Designing an antibody against a Bacteroidales pyrophosphokinase

The target is 2-amino-4-hydroxy-6-hydroxymethyldihydropteridine pyrophosphokinase from Bacteroidales, possibly one domain of it: MRVDLPDTMCIVGVGSNSPDRAVRVAEAIGWLGRTFYPALFSPVYSTPEWSGRFPEYLNAVAAVGVAPYVGFDEVNASLKLYERRCGRVPSDKTTGIVPVDLDIVVWRGEVCRETEFQRPYFSEGYNMVVKQLVSMKK

The starting antibody Fv, with its heavy chain (HC) and light chain (LC) each numbered sequentially, is: VH: EVQLQQSGAELVKPGASVKLSCKASGYTFTNGVMHWVKQRPGQGLEWIGLIKPNNGETYYNEKFKTRATLTVDKSSSTAYMQLSSLTSEDSAVYYCARASFVIFPTLMDVWGTGTTVTVSS VL: QIVLTQSPALMAASPGEKVTITCSVSSSSSSSPLHWYQQKSETSPKPWIYGTSRLASGVPIRFSGSGSGTSYSLTISSLEAEDAATYYCQQYYDTTFTFGGGTKLEIK

Computed backbone of the complex, before any changes:
Amino acid sequence: MRVDLPDTMCIVGVGSNSPDRAVRVAEAIGWLGRTFYPALFSPVYSTPEWSGRFPEYLNAVAAVGVAPYVGFDEVNASLKLYERRCGRVPSDKTTGIVPVDLDIVVWRGEVCRETEFQRPYFSEGYNMVVKQLVSMKK
Amino acid sequence: EVQLQQSGAELVKPGASVKLSCKASGYTFTNGVMHWVKQRPGQGLEWIGLIKPNNGETYYNEKFKTRATLTVDKSSSTAYMQLSSLTSEDSAVYYCARASFVIFPTLMDVWGTGTTVTVSS
Amino acid sequence: QIVLTQSPALMAASPGEKVTITCSVSSSSSSSPLHWYQQKSETSPKPWIYGTSRLASGVPIRFSGSGSGTSYSLTISSLEAEDAATYYCQQYYDTTFTFGGGTKLEIK
Repeated sequence: MRVDLPDTMCIVGVGSNSPDRAVRVAEAIGWLGRTFYPALFSPVYSTPEWSGRFPEYLNAVAAVGVAPYVGFDEVNASLKLYERRCGRVPSDKTTGIVPVDLDIVVWRGEVCRETEFQRPYFSEGYNMVVKQLVSMKK
Repeated sequence: EVQLQQSGAELVKPGASVKLSCKASGYTFTNGVMHWVKQRPGQGLEWIGLIKPNNGETYYNEKFKTRATLTVDKSSSTAYMQLSSLTSEDSAVYYCARASFVIFPTLMDVWGTGTTVTVSS
Repeated sequence: QIVLTQSPALMAASPGEKVTITCSVSSSSSSSPLHWYQQKSETSPKPWIYGTSRLASGVPIRFSGSGSGTSYSLTISSLEAEDAATYYCQQYYDTTFTFGGGTKLEIK
């Protein structure tokens, strides 16, 4: 599935449901802005957990520039390294508590996480970033 | 601590080739790119090219594309530059420099110590 | 293929003076950040200012960077003797990494 994005850009989903999630999301946004150029961000927003099984998330969406010689795997490895530095461990899957999650959802116009792309916790921020990109084109 | 250790000075004749080395330590060698940069005595900096250690992909300045060859050895975390058909214009200090993916990818954030190449007749 | 023109090529200033050096880019790119490197005699260049205005680790706050489009500058608010060096600007544009010619800064 393709979307109308410049081929120099990709879209990263940011999320945290930890007790310090506000700090975690803010720090991740700061790191993305220092790491990539350009970088556009949605506001930070919350998505309530309907089931009540896991804590509420704070989310944001970033549109970031990627140099032509930098590939998907290289960006993804950098995001995963950042997650580990924030204390992400394999056992997080069983507890349902994630210090911070950074995922590439769209890579140069190609949707690479189709299920996540359609979820409310991503689509809200994505729509806000797309509005920013469209208004810049006018 | 990220370090780039470069090979020792070279004295070579015109028409010869030279192969310079740059050994990386203090980071995952395949997580970034390695640049090579030329600096003639009293002159500015000139980009030669870059190599991606993870897959060997190379990008060259058109000026050097026919004479420069960039390679890596992942097992020893070492980058190499071979420069052929040397002339006096190639007498310079040659630097390797890293760009990482945690800081602007267009920034050369760590530089090697430099290797002096002297081409004399 | 862009050209980065630094001005002046050589300057001298006294401790305490404000110093500004410039980097002009022959072709504008809104998506390409400009970086600055400091090189002292007999040493390797070091990143100094990156992304136009961000200070590299350990760079004194008397340094600042600014600019956009085709015009960029590095400013030292109050010159110190240790700031004597050559400063290079650098940009990535259309598959090529290009450096400016350098500005050698000397202390009077």

All structures and binding changes described here are computer predictions, not laboratory observations.

What happens with asparagine in place of LC Arg54, a CDR-L2 residue that hydrogen-bonds to the backbone of target Gly33? The design comes out behind the starting antibody in the prediction, with no reliable bound structure. The shorter asparagine may fail to reach the target helix, and arginine stays.

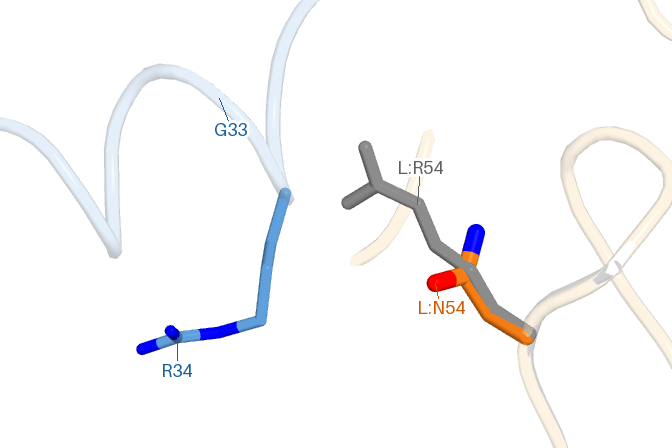
Asparagine at LC 54 is overlaid on the earlier pose near target Gly33 and Arg34, with the old side chain gray, the new one orange and the target blue. Here and below, any dashes link polar atoms that lie close in one sampled model; the text counts only contacts that most of the models share.

How about arginine in place of HC Leu50, which rests against target Tyr69 from CDR-H2? The prediction puts this design behind and leaves its placement uncertain. A long, charged side chain probably suits the nonpolar surroundings of that ring poorly.

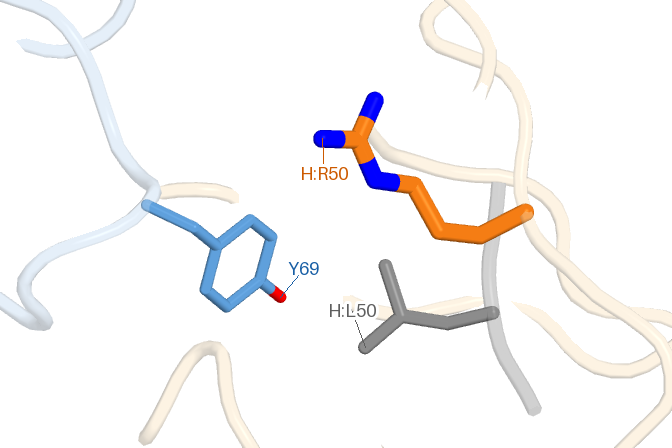
Arginine at HC 50 is shown with target Tyr69.

What of glutamate in place of HC Asn31 in CDR-H1, together with tyrosine in place of HC Ile103 in CDR-H3? The asparagine grazes target Ser78, and the isoleucine grazes target Arg34 and Thr35. The pair comes out ahead in the prediction and becomes the incumbent, the best design so far. HC Tyr103 lies against both of those helix residues and forms a backbone-to-backbone hydrogen bond with Thr35. HC Glu31 makes no lasting contact, and LC Arg54 loses its hydrogen bond. Closer packing may help, but this design cannot separate the two mutations.

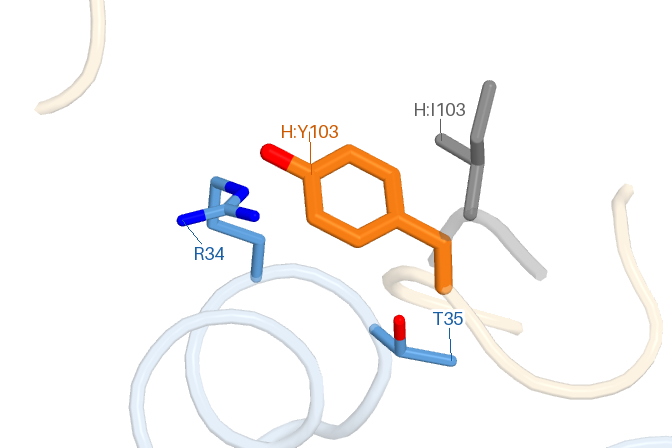
Tyrosine at HC 103 is shown with target Arg34 and Thr35.

What follows from glutamine in place of HC Tyr59, glutamate in place of both HC Phe101 and HC Pro105, and methionine in place of LC Pro33? HC Tyr59 and Pro105 contact target Tyr69, the proline also through a backbone hydrogen bond. HC Phe101 covers target Val70 and Glu74, while LC Pro33 meets target Tyr37. This design falls far behind in the prediction, without a dependable pose. Losing two aromatic rings and putting an acid near target Glu74 are plausible causes, though no single mutation can be blamed.

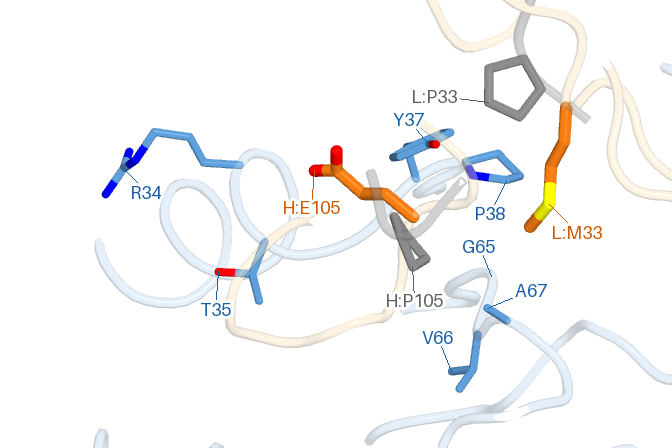
Glutamate at HC 105 and methionine at LC 33 are shown with target residues including Arg34, Thr35, Tyr37 and Pro38.

Can isoleucine serve in place of HC Phe101, the CDR-H3 ring against target Val70 and Glu74? In the prediction it comes out behind, and the complex is uncertain. Isoleucine is also hydrophobic, so the size or flat shape of the ring seems to matter.

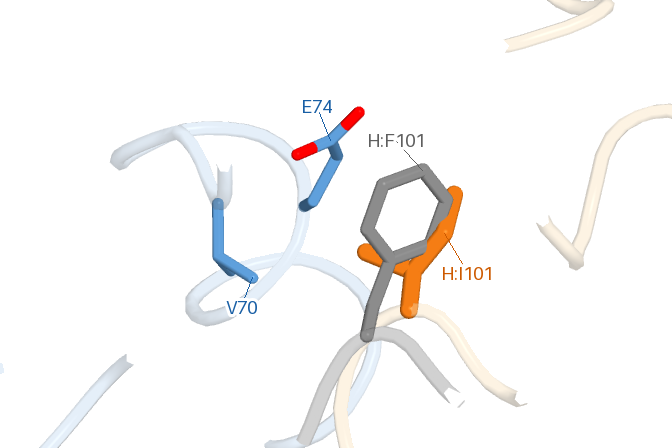
Isoleucine at HC 101 is shown with target Val70 and Glu74.

What about glutamine in place of HC Tyr103, which packs against target Arg34 and Thr35 and bonds to the latter's backbone? The prediction is about level, so the incumbent stays. Glutamine only brushes those residues, while LC Arg54 regains its bond to target Gly33. Either the contacts trade evenly or the tyrosine contributes little.

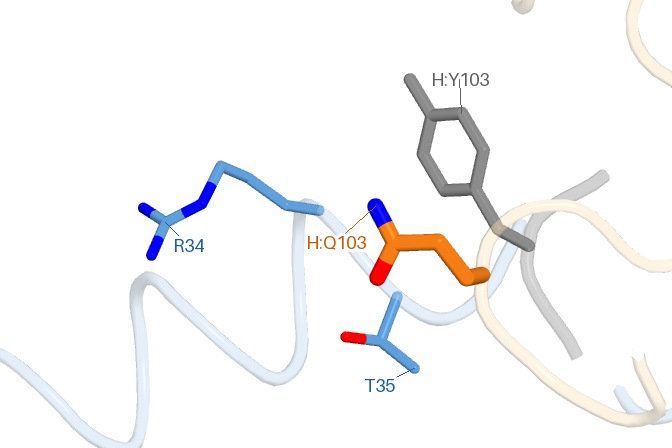
Glutamine at HC 103 is shown with target Arg34 and Thr35.

Does glutamate in place of LC Asp94, a CDR-L3 residue with no steady hold on the target, make a difference? The design finishes roughly even in the prediction and is not kept. The longer acid just reaches target Pro68, which offers it no charged partner.

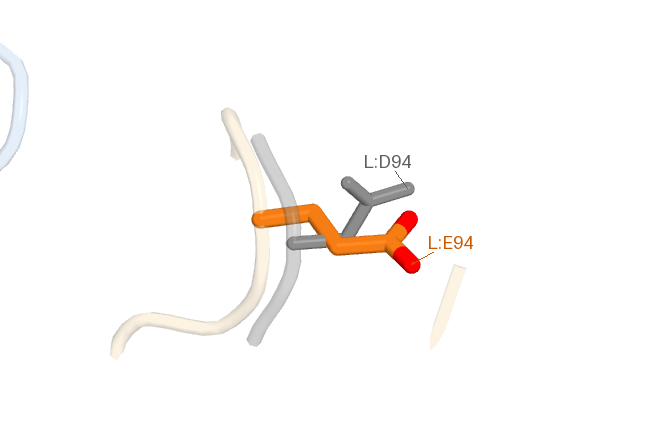
Glutamate at LC 94 is shown, with no target residue near enough to draw.

How does methionine in place of HC Phe101 fare alongside threonine in place of LC Phe97? The first ring contacts target Val70 and Glu74, and the second, in CDR-L3, contacts target Tyr69. The prediction places the pair behind, with no trustworthy pose. Each mutation removes an aromatic surface, and either could account for the loss.

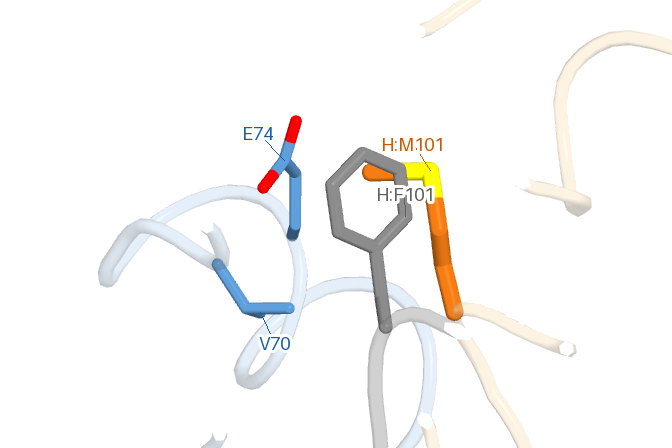
Methionine at HC 101 is shown with target Val70 and Glu74.

What if the design has proline in place of HC Tyr59, glycine in place of HC Phe101, isoleucine in place of HC Tyr103 and tyrosine in place of LC Phe97? HC Tyr59 and LC Phe97 flank target Tyr69, HC Phe101 meets target Val70 and Glu74, and HC Tyr103 meets target Arg34 and Thr35. The combination lands far behind in the prediction, its binding mode unresolved. Glycine removes a side chain and proline may distort CDR-H2, but their separate effects are unknown.

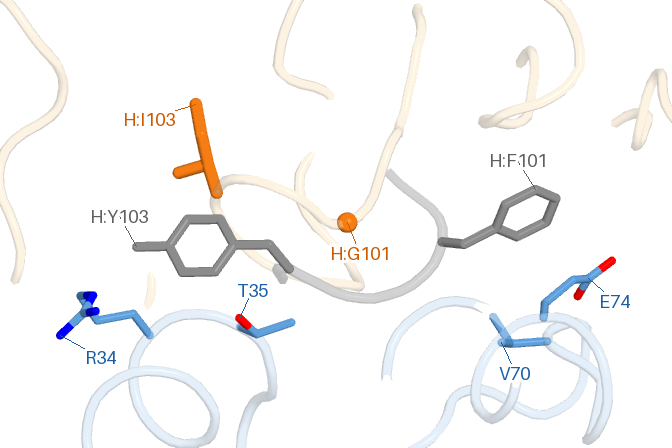
Isoleucine at HC 103 and glycine at HC 101 are overlaid on the earlier pose with target Arg34, Thr35, Val70 and Glu74.

How does tryptophan do in place of HC Val33, which touches target Tyr69 from CDR-H1? It comes out far behind in the prediction, and no convincing complex emerges. The bulky double ring probably takes up space that the target tyrosine needs.

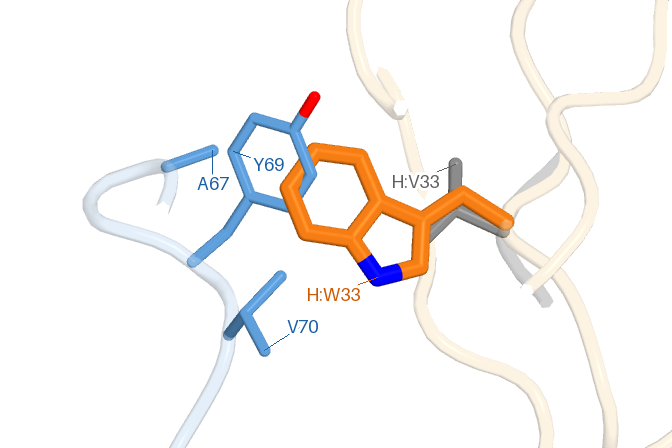
Tryptophan at HC 33 is overlaid on the earlier pose with target Ala67, Tyr69 and Val70.

What comes of glutamate in place of HC Ala99, which sits at the base of CDR-H3 without steady target contact? This design moves far ahead in the prediction and becomes the incumbent. HC Glu99 packs against target Tyr69 and hydrogen-bonds to it, plausibly giving the tyrosine's hydroxyl a partner that alanine cannot supply. Neighboring contacts shift as well. HC Pro105 gains target Phe36 and Tyr37, and LC Arg54 recovers its bond to Gly33, while HC Val102 and Tyr103 lose some packing.

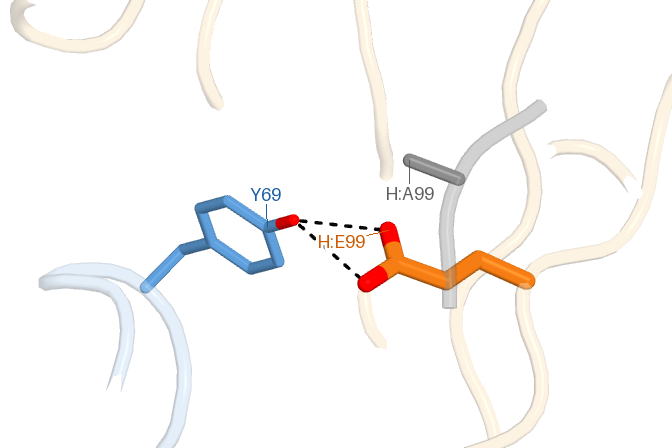
Glutamate at HC 99 is shown with target Tyr69.

In this setting, what is the effect of isoleucine in place of HC Tyr103, which now only skims target Arg34 and Thr35? The original residue comes out ahead in the prediction, and this design takes over as incumbent. Isoleucine touches the same residues just as lightly, so the contacts do not explain the gain.

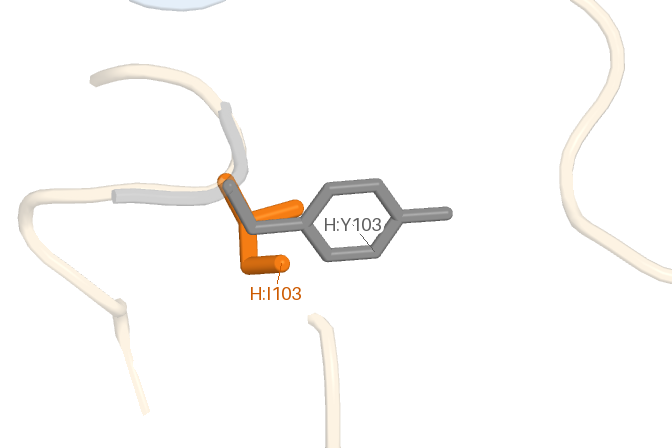
Isoleucine at HC 103 is shown, with no target residue within drawing range.

What results from methionine in place of HC Pro105, glycine in place of HC Thr106, alanine in place of LC Pro33 and valine in place of LC Ala56? HC Pro105 rests on target Phe36 and Tyr37, HC Thr106 grazes target Tyr69, LC Pro33 meets target Tyr37, and LC Ala56 has no regular contact. The prediction puts the set ahead, and all four mutations enter the incumbent. HC Met105 spans target Arg34 through Tyr37, while the other three positions contact much what they did before. HC Phe104 leaves Tyr37 for Thr35 and Phe36, bonding backbone to backbone with Thr35. HC Phe101 loses target Val70, and LC Tyr92 loses target Pro68. CDR-H3 may fit the end of the helix better, though the credit belongs to the group.

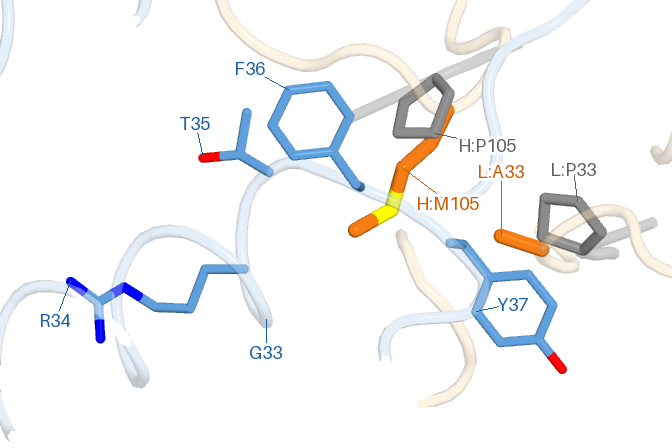
Methionine at HC 105 and alanine at LC 33 are shown with target Gly33 through Tyr37.

What about histidine in place of HC Met105, with tyrosine in place of each of HC Ile103, LC Ser31 and LC Ser32? The methionine covers target Arg34 through Tyr37, the isoleucine skims Arg34 and Thr35, and both CDR-L1 serines brush Tyr37, with Ser31 also near Pro38. This design trails far behind in the prediction. LC Tyr31 reaches target Pro6, Met9, Pro38 and Met136, while the other new tyrosines touch only lightly. HC His105 packs on target Phe36 and Val70 and takes over the backbone bond to Thr35 from HC Phe104, which also loses Val70 and Glu74. The added contacts may not repay the disturbance to CDR-H3.

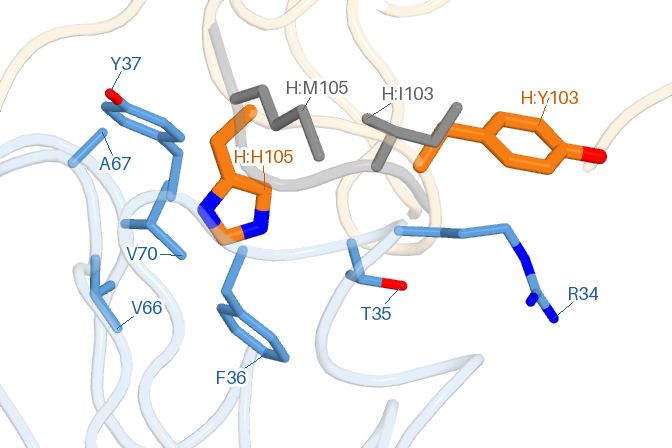
Histidine at HC 105 and tyrosine at HC 103 are shown with target residues including Arg34 through Tyr37 and Val70.

And threonine in place of LC Ser31, with phenylalanine in place of the framework residue LC Tyr50? The serine grazes target Tyr37 and Pro38, and the tyrosine grazes target Arg34. The prediction is essentially a tie, leaving the incumbent in place. Threonine still brushes Tyr37, phenylalanine makes no steady contact, and LC Arg54 gains a bond to the Arg34 backbone. These conservative changes at the rim seem to matter little.

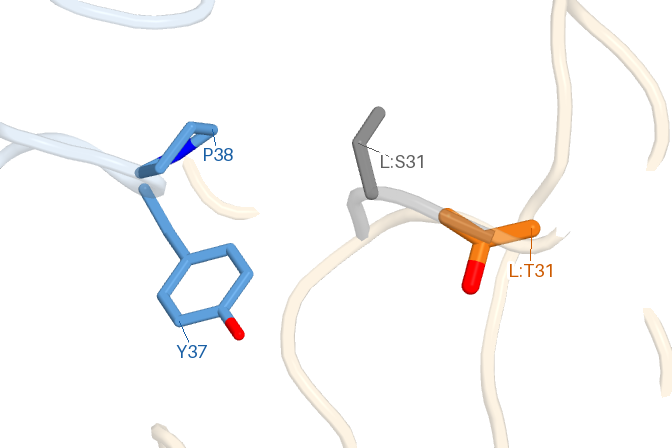
Threonine at LC 31 is shown with target Tyr37 and Pro38.

The best design overall carries HC Glu31, Glu99, Met105 and Gly106, plus LC Ala33 and Val56. It comes out far ahead of the start in the prediction, with a confidently modelled interface, and its sequence is: VH: EVQLQQSGAELVKPGASVKLSCKASGYTFTEGVMHWVKQRPGQGLEWIGLIKPNNGETYYNEKFKTRATLTVDKSSSTAYMQLSSLTSEDSAVYYCARESFVIFMGLMDVWGTGTTVTVSS VL: QIVLTQSPALMAASPGEKVTITCSVSSSSSSSALHWYQQKSETSPKPWIYGTSRLVSGVPIRFSGSGSGTSYSLTISSLEAEDAATYYCQQYYDTTFTFGGGTKLEIK

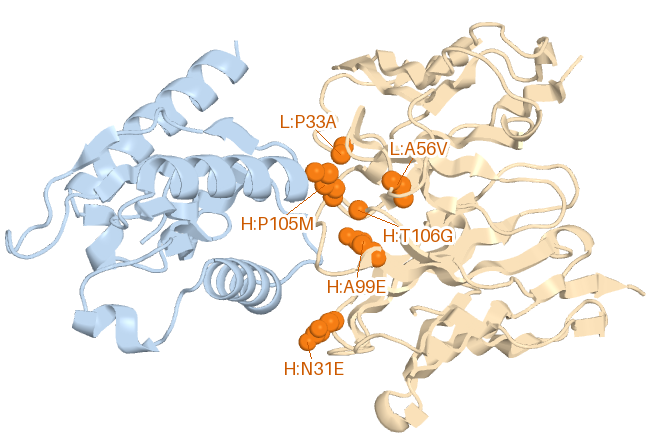
The final complex shows the target in pale blue, the antibody in pale orange and the side chains that differ from the start as orange spheres.

What, then, does this target want? The predictions favor enclosing its loop residue Tyr69 with compact hydrophobic side chains at HC 33 and 50 and aromatic rings at HC 59 and LC 97. Above all, they favor glutamate at HC 99 as a hydrogen-bond partner for that tyrosine. Target Glu74 is met by a salt bridge from HC Lys52, a hydrogen bond from HC Asn54 and the ring of HC Phe101. HC Phe104 and a flexible, nonpolar Met105 together cover target Arg34 through Tyr37, with a small LC Ala33 beside Tyr37 and isoleucine preferred over tyrosine at HC 103 once Glu99 is present. The predictions argue against tryptophan at HC 33, arginine at HC 50, shortening LC Arg54 to asparagine and giving up the ring at HC 101, which is missing only in designs that fall behind.